# Side-chain replacements in a minibinder against a putative nucleotidyltransferase

The starting design is a 66-residue helical minibinder that rests its first and third helices against a putative nucleotidyltransferase from Pseudomonadota. The target sequence may represent one domain of that protein.

Target: MTFDITTYHFYQKLIQLPFVEKIILFGSRANGTFRPKSDIDIAIFCPSADTYQWNEVLNIIEDADTLLSIDCINLNDLPSNSSLKATIEANGIVIYEKIKS

Starting design: QKVSEADNRVIVRVLEEFKRNGERAAARLRYAYFKAGKLSEVGAERAVRLLRNTARQRRRIEREQQ

Predicted complex (target, then binder):
């Protein structure tokens, strides 16, 4: 069973935001243990984003082209000692990384 | 349904209130803006969903730190 997040309109909208630097898929869909109705778990690296810009991300997620729940985490909100952050960085799948010019 | 730019400005203030003073304070601010006519019904519903999701994420983070 394959899952390709890059085909969603919400993914396409997220990668067009200039302040989004990296998107990481984690959780059951990243480790292959997901079921068809499992949540989509993503983490976003956007170190320069203010609350207005983060709200743009949240609006994209709320309007996403899926009935699945999307759990979207701002990596800047995780403390440096967070075990969740460590797990995302160690075991997540980078599904987008902005090309530096 | 799309949220207006005016609603977005209020929602941003509500999200900032969550960061400063927590979920209950943010919920009170959302309601005050709605009652004052500064947040539409669509904007208020969006804010409720965003606050619920933000609170869930905060609890997830807190579980990981114990």
């Amino acid at each position: 069973m394959t899952f390709d997040i890059t085909t969603y309109h919400f993914y396409q909208k997220l990668i067009q935001l200039p302040f989004v630097e990296k998107i990481i898929l984690f959780g059951s869909r990243a480790n292959g243990t997901f079921r068809p109705k499992s949540d989509i778990d993503i983490a976003i690296f956007c170190p320069s984003a203010d609350t207005y810009q983060w709200n743009e991300v949240l609006n994209i997620i709320e309007d996403a082209d899926t009935l699945l729940s999307i759990d979207c985490i701002n990596l800047n909100d995780l403390p440096s000692n967070s075990s969740l952050k460590a797990t995302i960085e160690a075991n997540g799948i980078v599904i987008y990384e902005k090309i530096k010019s | 349904q799309k949220v207006s730019e005016a609603d977005n400005r209020v929602i941003v203030r509500v999200l900032e209130e969550f960061k400063r003073n927590g979920e209950r304070a943010a919920a009170r601010l959302r309601y005050a803006y709605f009652k004052a006519g500064k947040l539409s019904e669509v904007g208020a519903e969006r804010a409720v969903r965003l606050l619920r999701n933000t609170a869930r994420q905060r609890r997830r983070i807190e579980r990981e730190q114990q």

On binder helix 1, Glu5, Asn8, Val12, Leu15 and Glu16 meet a helical target patch formed by Thr51, Tyr52, Asn55 and Asn59. On binder helix 3, Arg46, Arg49 and Arg60 pair with acidic target side chains, and Glu64 reaches target Ser83 and Leu84.

All structures and outcomes here are computed predictions, not laboratory measurements. Each variant is built on the baseline, the best design so far, and compared with it.

## E5I and L15F

Introducing E5I and L15F sharply lowers predicted affinity. Ile5 cannot make Glu5's hydrogen bond to target Tyr52. Phe15 keeps Leu15's packing against target Thr51 but loses target Asn55, and binder Leu50 loses touch with target Glu62. Either replacement could be responsible, and neither is kept.

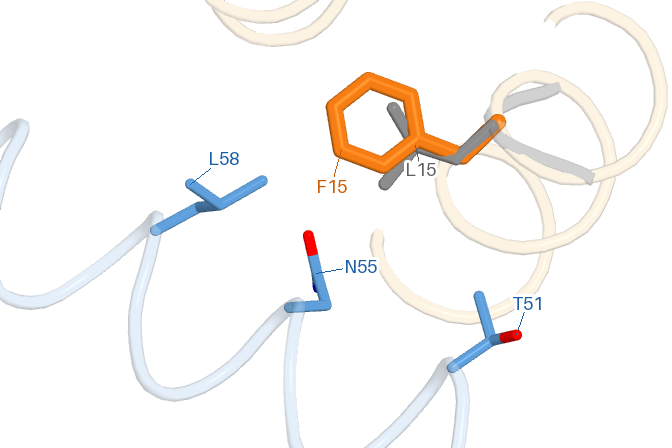
L15F beside target Thr51, Asn55 and Leu58, with the old side chain gray, the new one orange and target residues blue. Here and below, any dashes link polar atoms that lie close in one sampled model; a bond that most other predictions lack is treated as absent in the text.

## N8K and E64D

With N8K and E64D, modelled binding drops steeply. In the baseline, Asn8 hydrogen-bonds to target Asn55 and Asn59, while Glu64 holds target Ser83 and Leu84. The variant cannot be placed reliably on the target, perhaps because both contacting helices are disturbed at once.

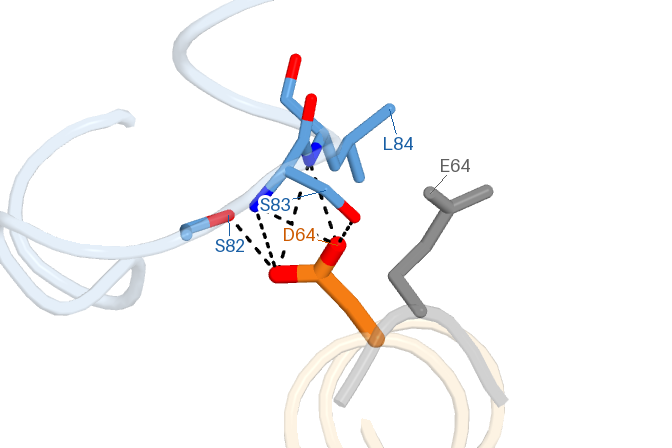
E64D beside target Ser82, Ser83 and Leu84.

## V12A

V12A likely makes a much poorer binder than the baseline. Val12 lies against target Thr51, Tyr52 and Asn55, whereas alanine reaches only the first two. Binder Glu5 also loses its bond to target Tyr52, and binder Leu15 and Glu16 come away from target Thr51. Valine's extra bulk appears to seat this whole stretch of helix 1.

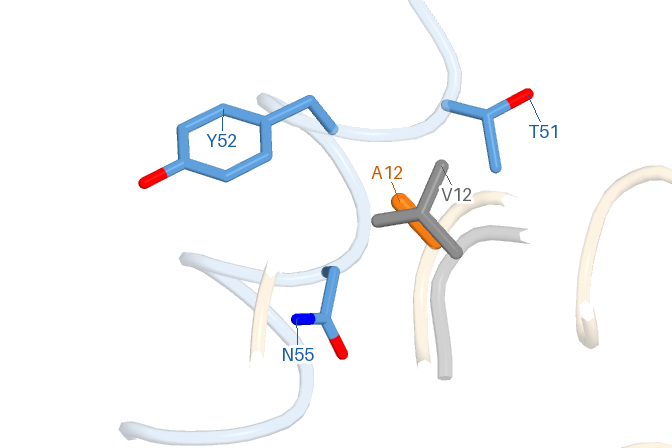
V12A beside target Thr51, Tyr52 and Asn55.

## L15V and K19Q

Introducing L15V and K19Q greatly lowers predicted affinity. Baseline Leu15 rests on target Thr51 and Asn55, while binder Lys19 only grazes that threonine. Valine may be too short to stand in for leucine, but the variant yields no trustworthy arrangement in which to check this.

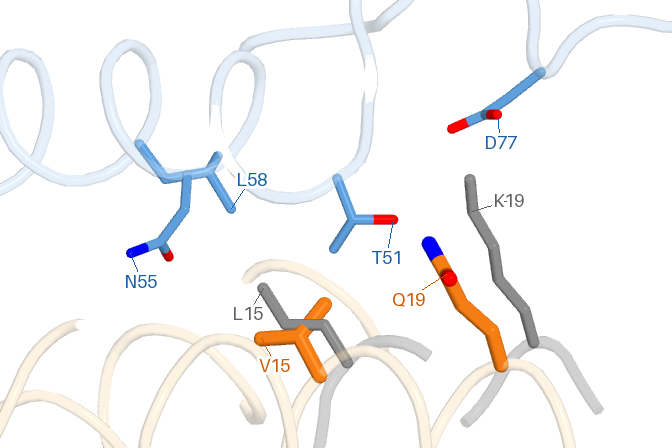
L15V and K19Q with target Thr51, Asn55, Leu58 and Asp77.

## Q57M

With Q57M, modelled binding rises. Gln57, on helix 3, hydrogen-bonds to target Asp71 and the backbone of target Cys72; methionine instead packs against that aspartate. Binder Arg56 gains a salt bridge to target Asp71, although binder Asn53 and Arg60 lose contact with target Glu62 and Leu84, respectively. Removing glutamine may free the aspartate for a charged partner. Q57M enters the baseline.

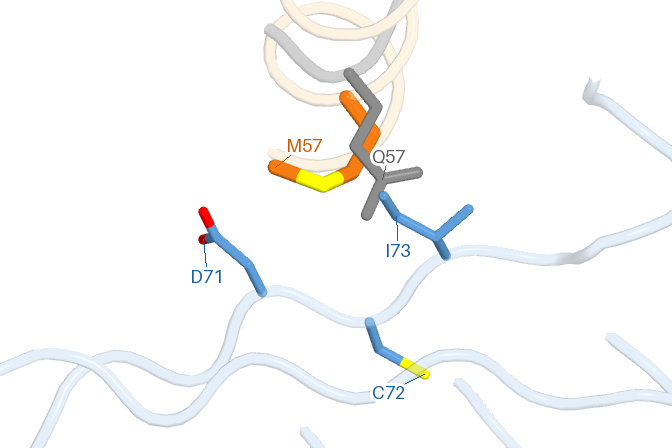
Q57M beside target Asp71, Cys72 and Ile73.

## K19M

K19M likely gives a poorer binder. In the new baseline, Lys19 hydrogen-bonds to target Thr51. Methionine has similar reach but no amino group to donate that bond, and it finds no lasting contact. Binder Leu15 also loses its packing on the threonine, suggesting that the lysine steadies this end of helix 1.

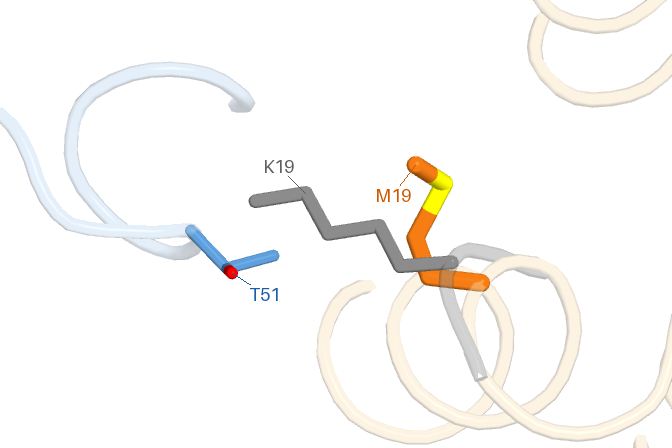
K19M beside target Thr51.

## N8Q

Introducing N8Q leaves predicted affinity about the same. Glutamine retains the hydrogen bonds to target Asn55 and Asn59, so the amide seems to matter more than the exact length of the side chain. The baseline keeps Asn8.

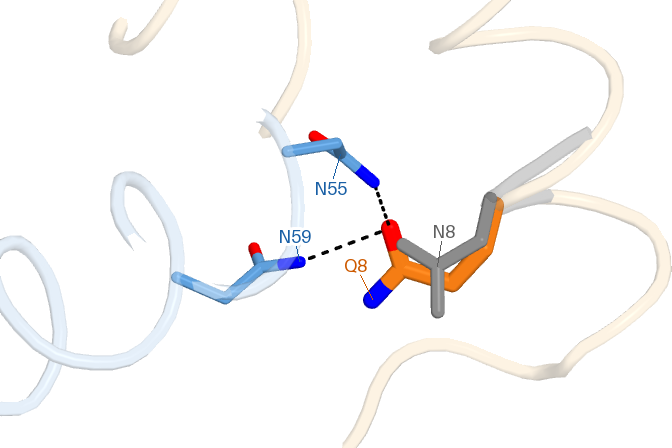
N8Q beside target Asn55 and Asn59.

## E5I and I11L

With E5I and I11L, computed binding falls sharply. Glu5 both hydrogen-bonds to and leans on target Tyr52, and isoleucine does neither. Binder position 11 only brushes target Asn55, before and after. Both variants containing E5I fare badly, which casts suspicion on it, though neither isolates it.

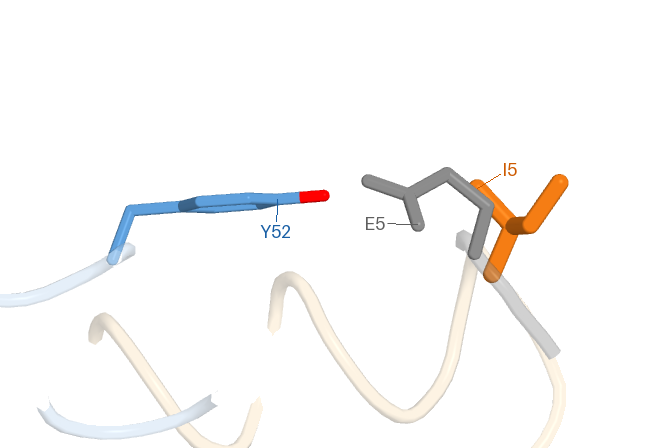
E5I beside target Tyr52.

## R46L and Q65N

R46L with Q65N likely makes a far poorer binder. Baseline Arg46 hydrogen-bonds to target Asn59, lies against target Glu62 and forms a salt bridge with target Asp63. Binder Gln65 hydrogen-bonds to target Asn81. Leucine cannot supply arginine's polar interactions, a plausible cause, but the variant's placement is too uncertain to show new contacts.

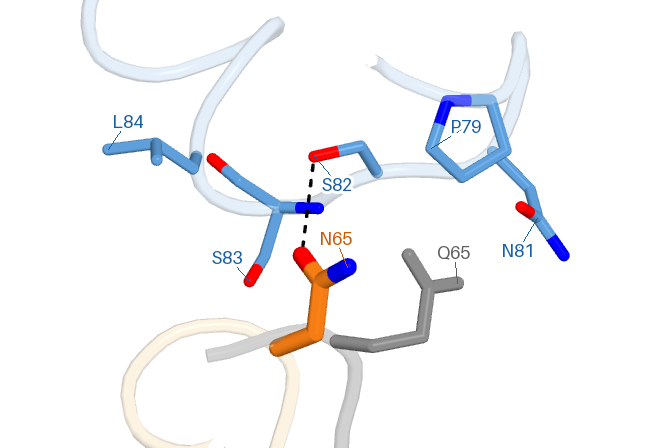
Q65N beside target Pro79, Asn81, Ser82, Ser83 and Leu84.

## R49H and E64Y

Introducing R49H and E64Y lowers predicted affinity. His49 still packs against target Glu62, but a hydrogen bond takes the place of arginine's salt bridge. Tyr64 preserves the backbone hydrogen bond to target Ser83 and the packing on target Leu84. The lost charge pair is the more visible explanation, although a cost from the bulky tyrosine is possible.

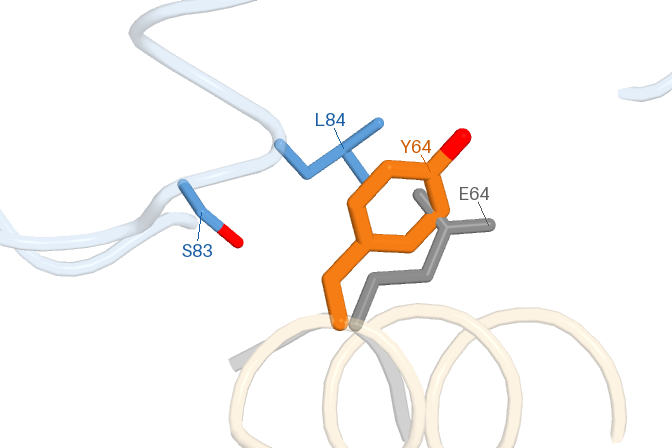
E64Y beside target Ser83 and Leu84.

## L15H and R60N

With L15H and R60N, modelled binding drops a long way. Histidine only skims target Thr51, Asn55 and Leu58, where leucine packs against the first two, and binder Lys19 loses its hydrogen bond. Short, neutral Asn60 gives up arginine's salt bridges to target Asp41 and Asp71 and its contact with target Phe26. Both losses may contribute.

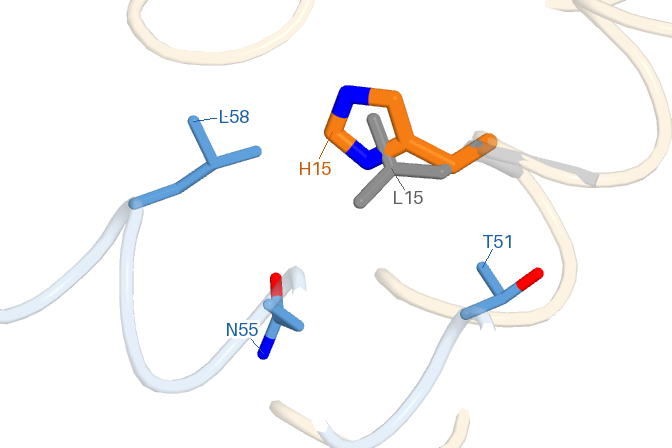
L15H beside target Thr51, Asn55 and Leu58.

## R46Q

R46Q alone likely gives a much poorer binder. Glutamine keeps the hydrogen bond to target Asn59 but loses the packing on target Glu62 and the salt bridge to target Asp63. This acidic patch appears to need arginine's charge and reach.

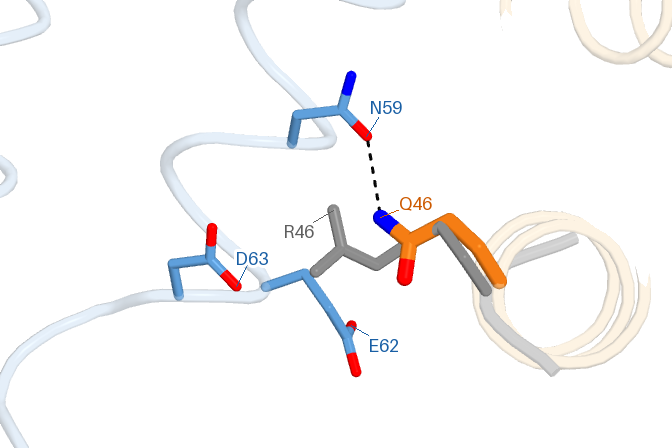
R46Q beside target Asn59, Glu62 and Asp63.

## E41R and M57Q

Introducing E41R and M57Q reduces predicted affinity. Binder position 41 has no stable target contact with either side chain. The restored Gln57 hydrogen-bonds to target Asp71 and packs against it and target Ile73. The decline agrees with the earlier gain from methionine, but E41R may have an indirect effect.

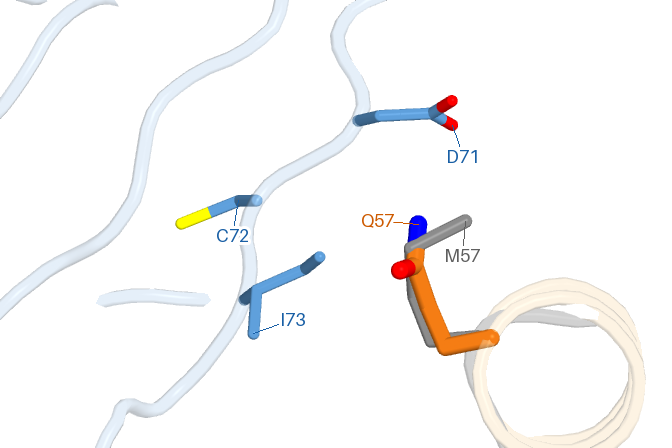
M57Q beside target Asp71, Cys72 and Ile73.

## R24F

With R24F, modelled binding holds steady. Neither side chain at this helix 2 position engages the target, which probably explains why so large a chemical change is tolerated. The baseline keeps Arg24.

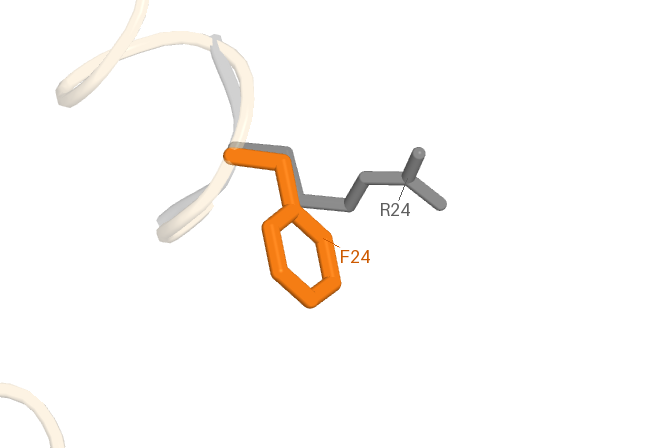
R24F, with no target residue near enough to draw.

## I11V

I11V likely makes a far poorer binder. Isoleucine and valine both make only glancing contact with target Asn55, so the contacts do not explain the result. The missing methyl group might matter for packing within the binder.

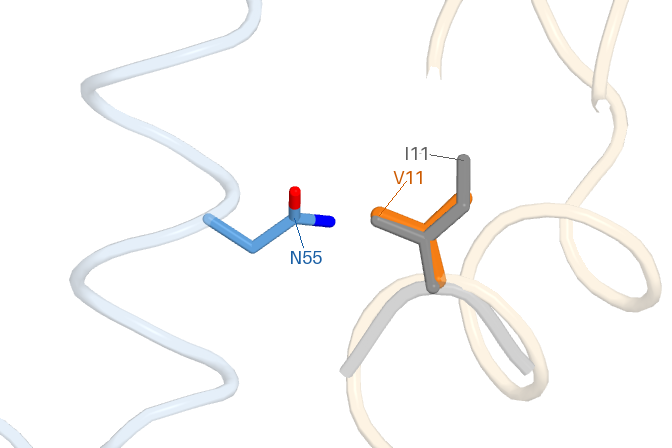
I11V beside target Asn55.

## V12I and M57R

Introducing V12I and M57R strongly lowers predicted affinity. Baseline Val12 fits against target Thr51, Tyr52 and Asn55, and binder Met57 against target Asp71; the variant has no dependable bound position. Isoleucine may crowd the first site, or another arginine may sit poorly near binder Arg56 and Arg60.

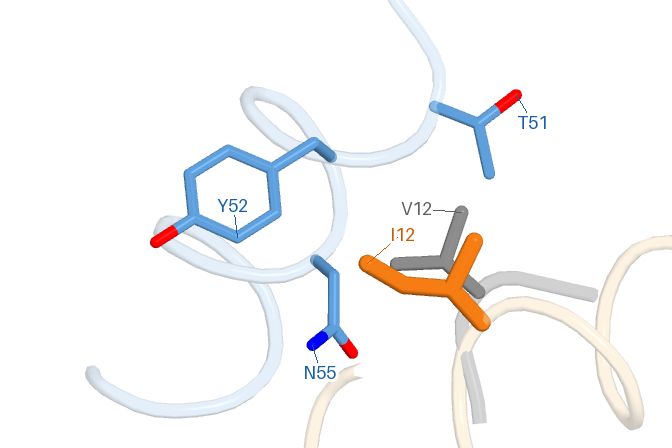
V12I beside target Thr51, Tyr52 and Asn55.

## L50V and M57Q

With L50V and M57Q, computed binding stays about level. Val50 packs against target Leu58 as leucine does. Gln57 touches target Ile73 in place of Asp71, and binder Arg60 regains target Leu84. Since glutamine trails methionine in the other comparisons, L50V may be compensating. The baseline is unchanged.

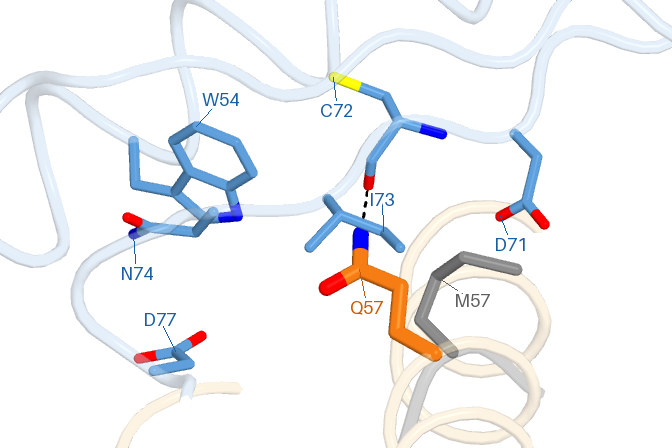
M57Q among target Trp54, Asp71, Cys72, Ile73, Asn74 and Asp77.

## V14L and L50I

V14L with L50I likely makes a better binder than the baseline. Ile50 keeps target Leu58 and adds packing against target Glu62, to which binder Asn53 again hydrogen-bonds. Binder position 14 has no persistent target contact either way. Isoleucine's branching may suit this surface, or Leu14 may help the binder's own packing. Both are carried forward.

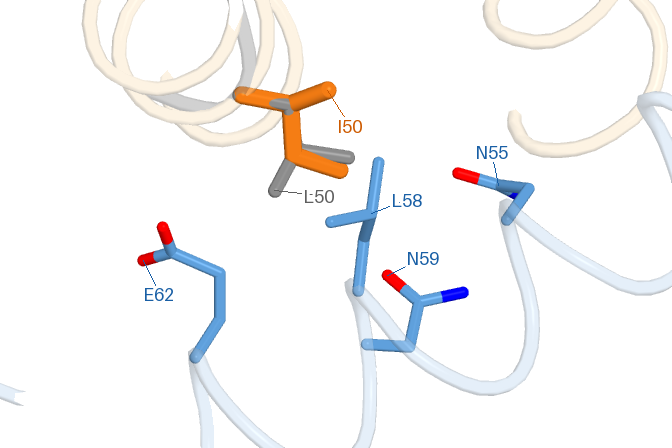
L50I beside target Asn55, Leu58, Asn59 and Glu62.

## N53H and E64S

Introducing N53H and E64S raises predicted affinity. His53 trades asparagine's bond to target Glu62 for hydrogen bonds to the strand backbone at target Ile70 and Cys72, and it packs against that cysteine. Ser64 retains glutamate's contacts with target Ser83 and Leu84, adding a hydrogen bond to target Ser82 and a backbone-to-backbone bond with target Ser83.

Binder Met57 also gains target Cys72, and binder Ile61 and Gln65 gain target Pro79. The histidine ring and the smaller serine may together let helix 3 settle closer, though their shares cannot be separated. Both are kept.

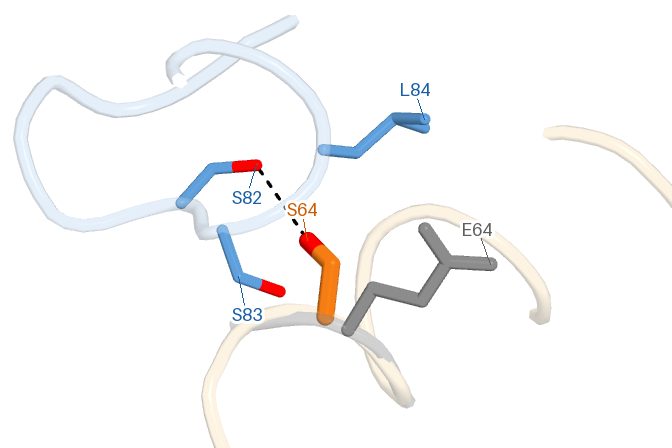
E64S beside target Ser82, Ser83 and Leu84.

## V14L, L50I, N53H, Q57M and E64S together

The best design overall carries these five replacements. It is predicted to bind far better than the start, and its interface is modelled with confidence.

Final design: QKVSEADNRVIVRLLEEFKRNGERAAARLRYAYFKAGKLSEVGAERAVRILRHTARMRRRIERSQQ

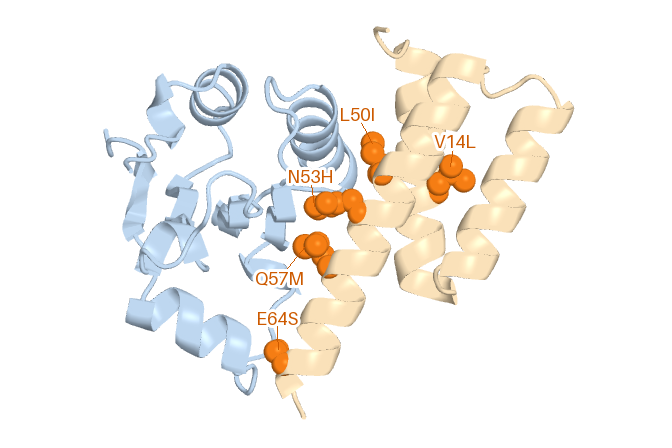
The final complex, with the target pale blue, the binder pale orange and side chains that differ from the start as orange spheres.

## What this target wants from a binder

On binder helix 1, the predictions favor closely fitted aliphatic side chains flanked by hydrogen bonders. Val12 and Leu15 cover the patch around target Thr51 and Asn55, supported by binder Glu5, Lys19 and either asparagine or glutamine at position 8. Binder Ile11 is worth keeping despite its minimal contact.

On binder helix 3, they favor arginines opposite the target's acids, most clearly at position 46 and, on evidence from paired replacements, at 49 and 60. A branched aliphatic residue at binder position 50 suits target Leu58. Binder His53 and Met57 suit the strand around target Cys72, and binder Ser64 fits beside target Ser82 and Ser83, though of these only methionine is tested alone.

The predictions argue against shrinking binder positions 11 or 12, neutralizing Arg46, or swapping helix 1's hydrogen bonders for nonpolar side chains.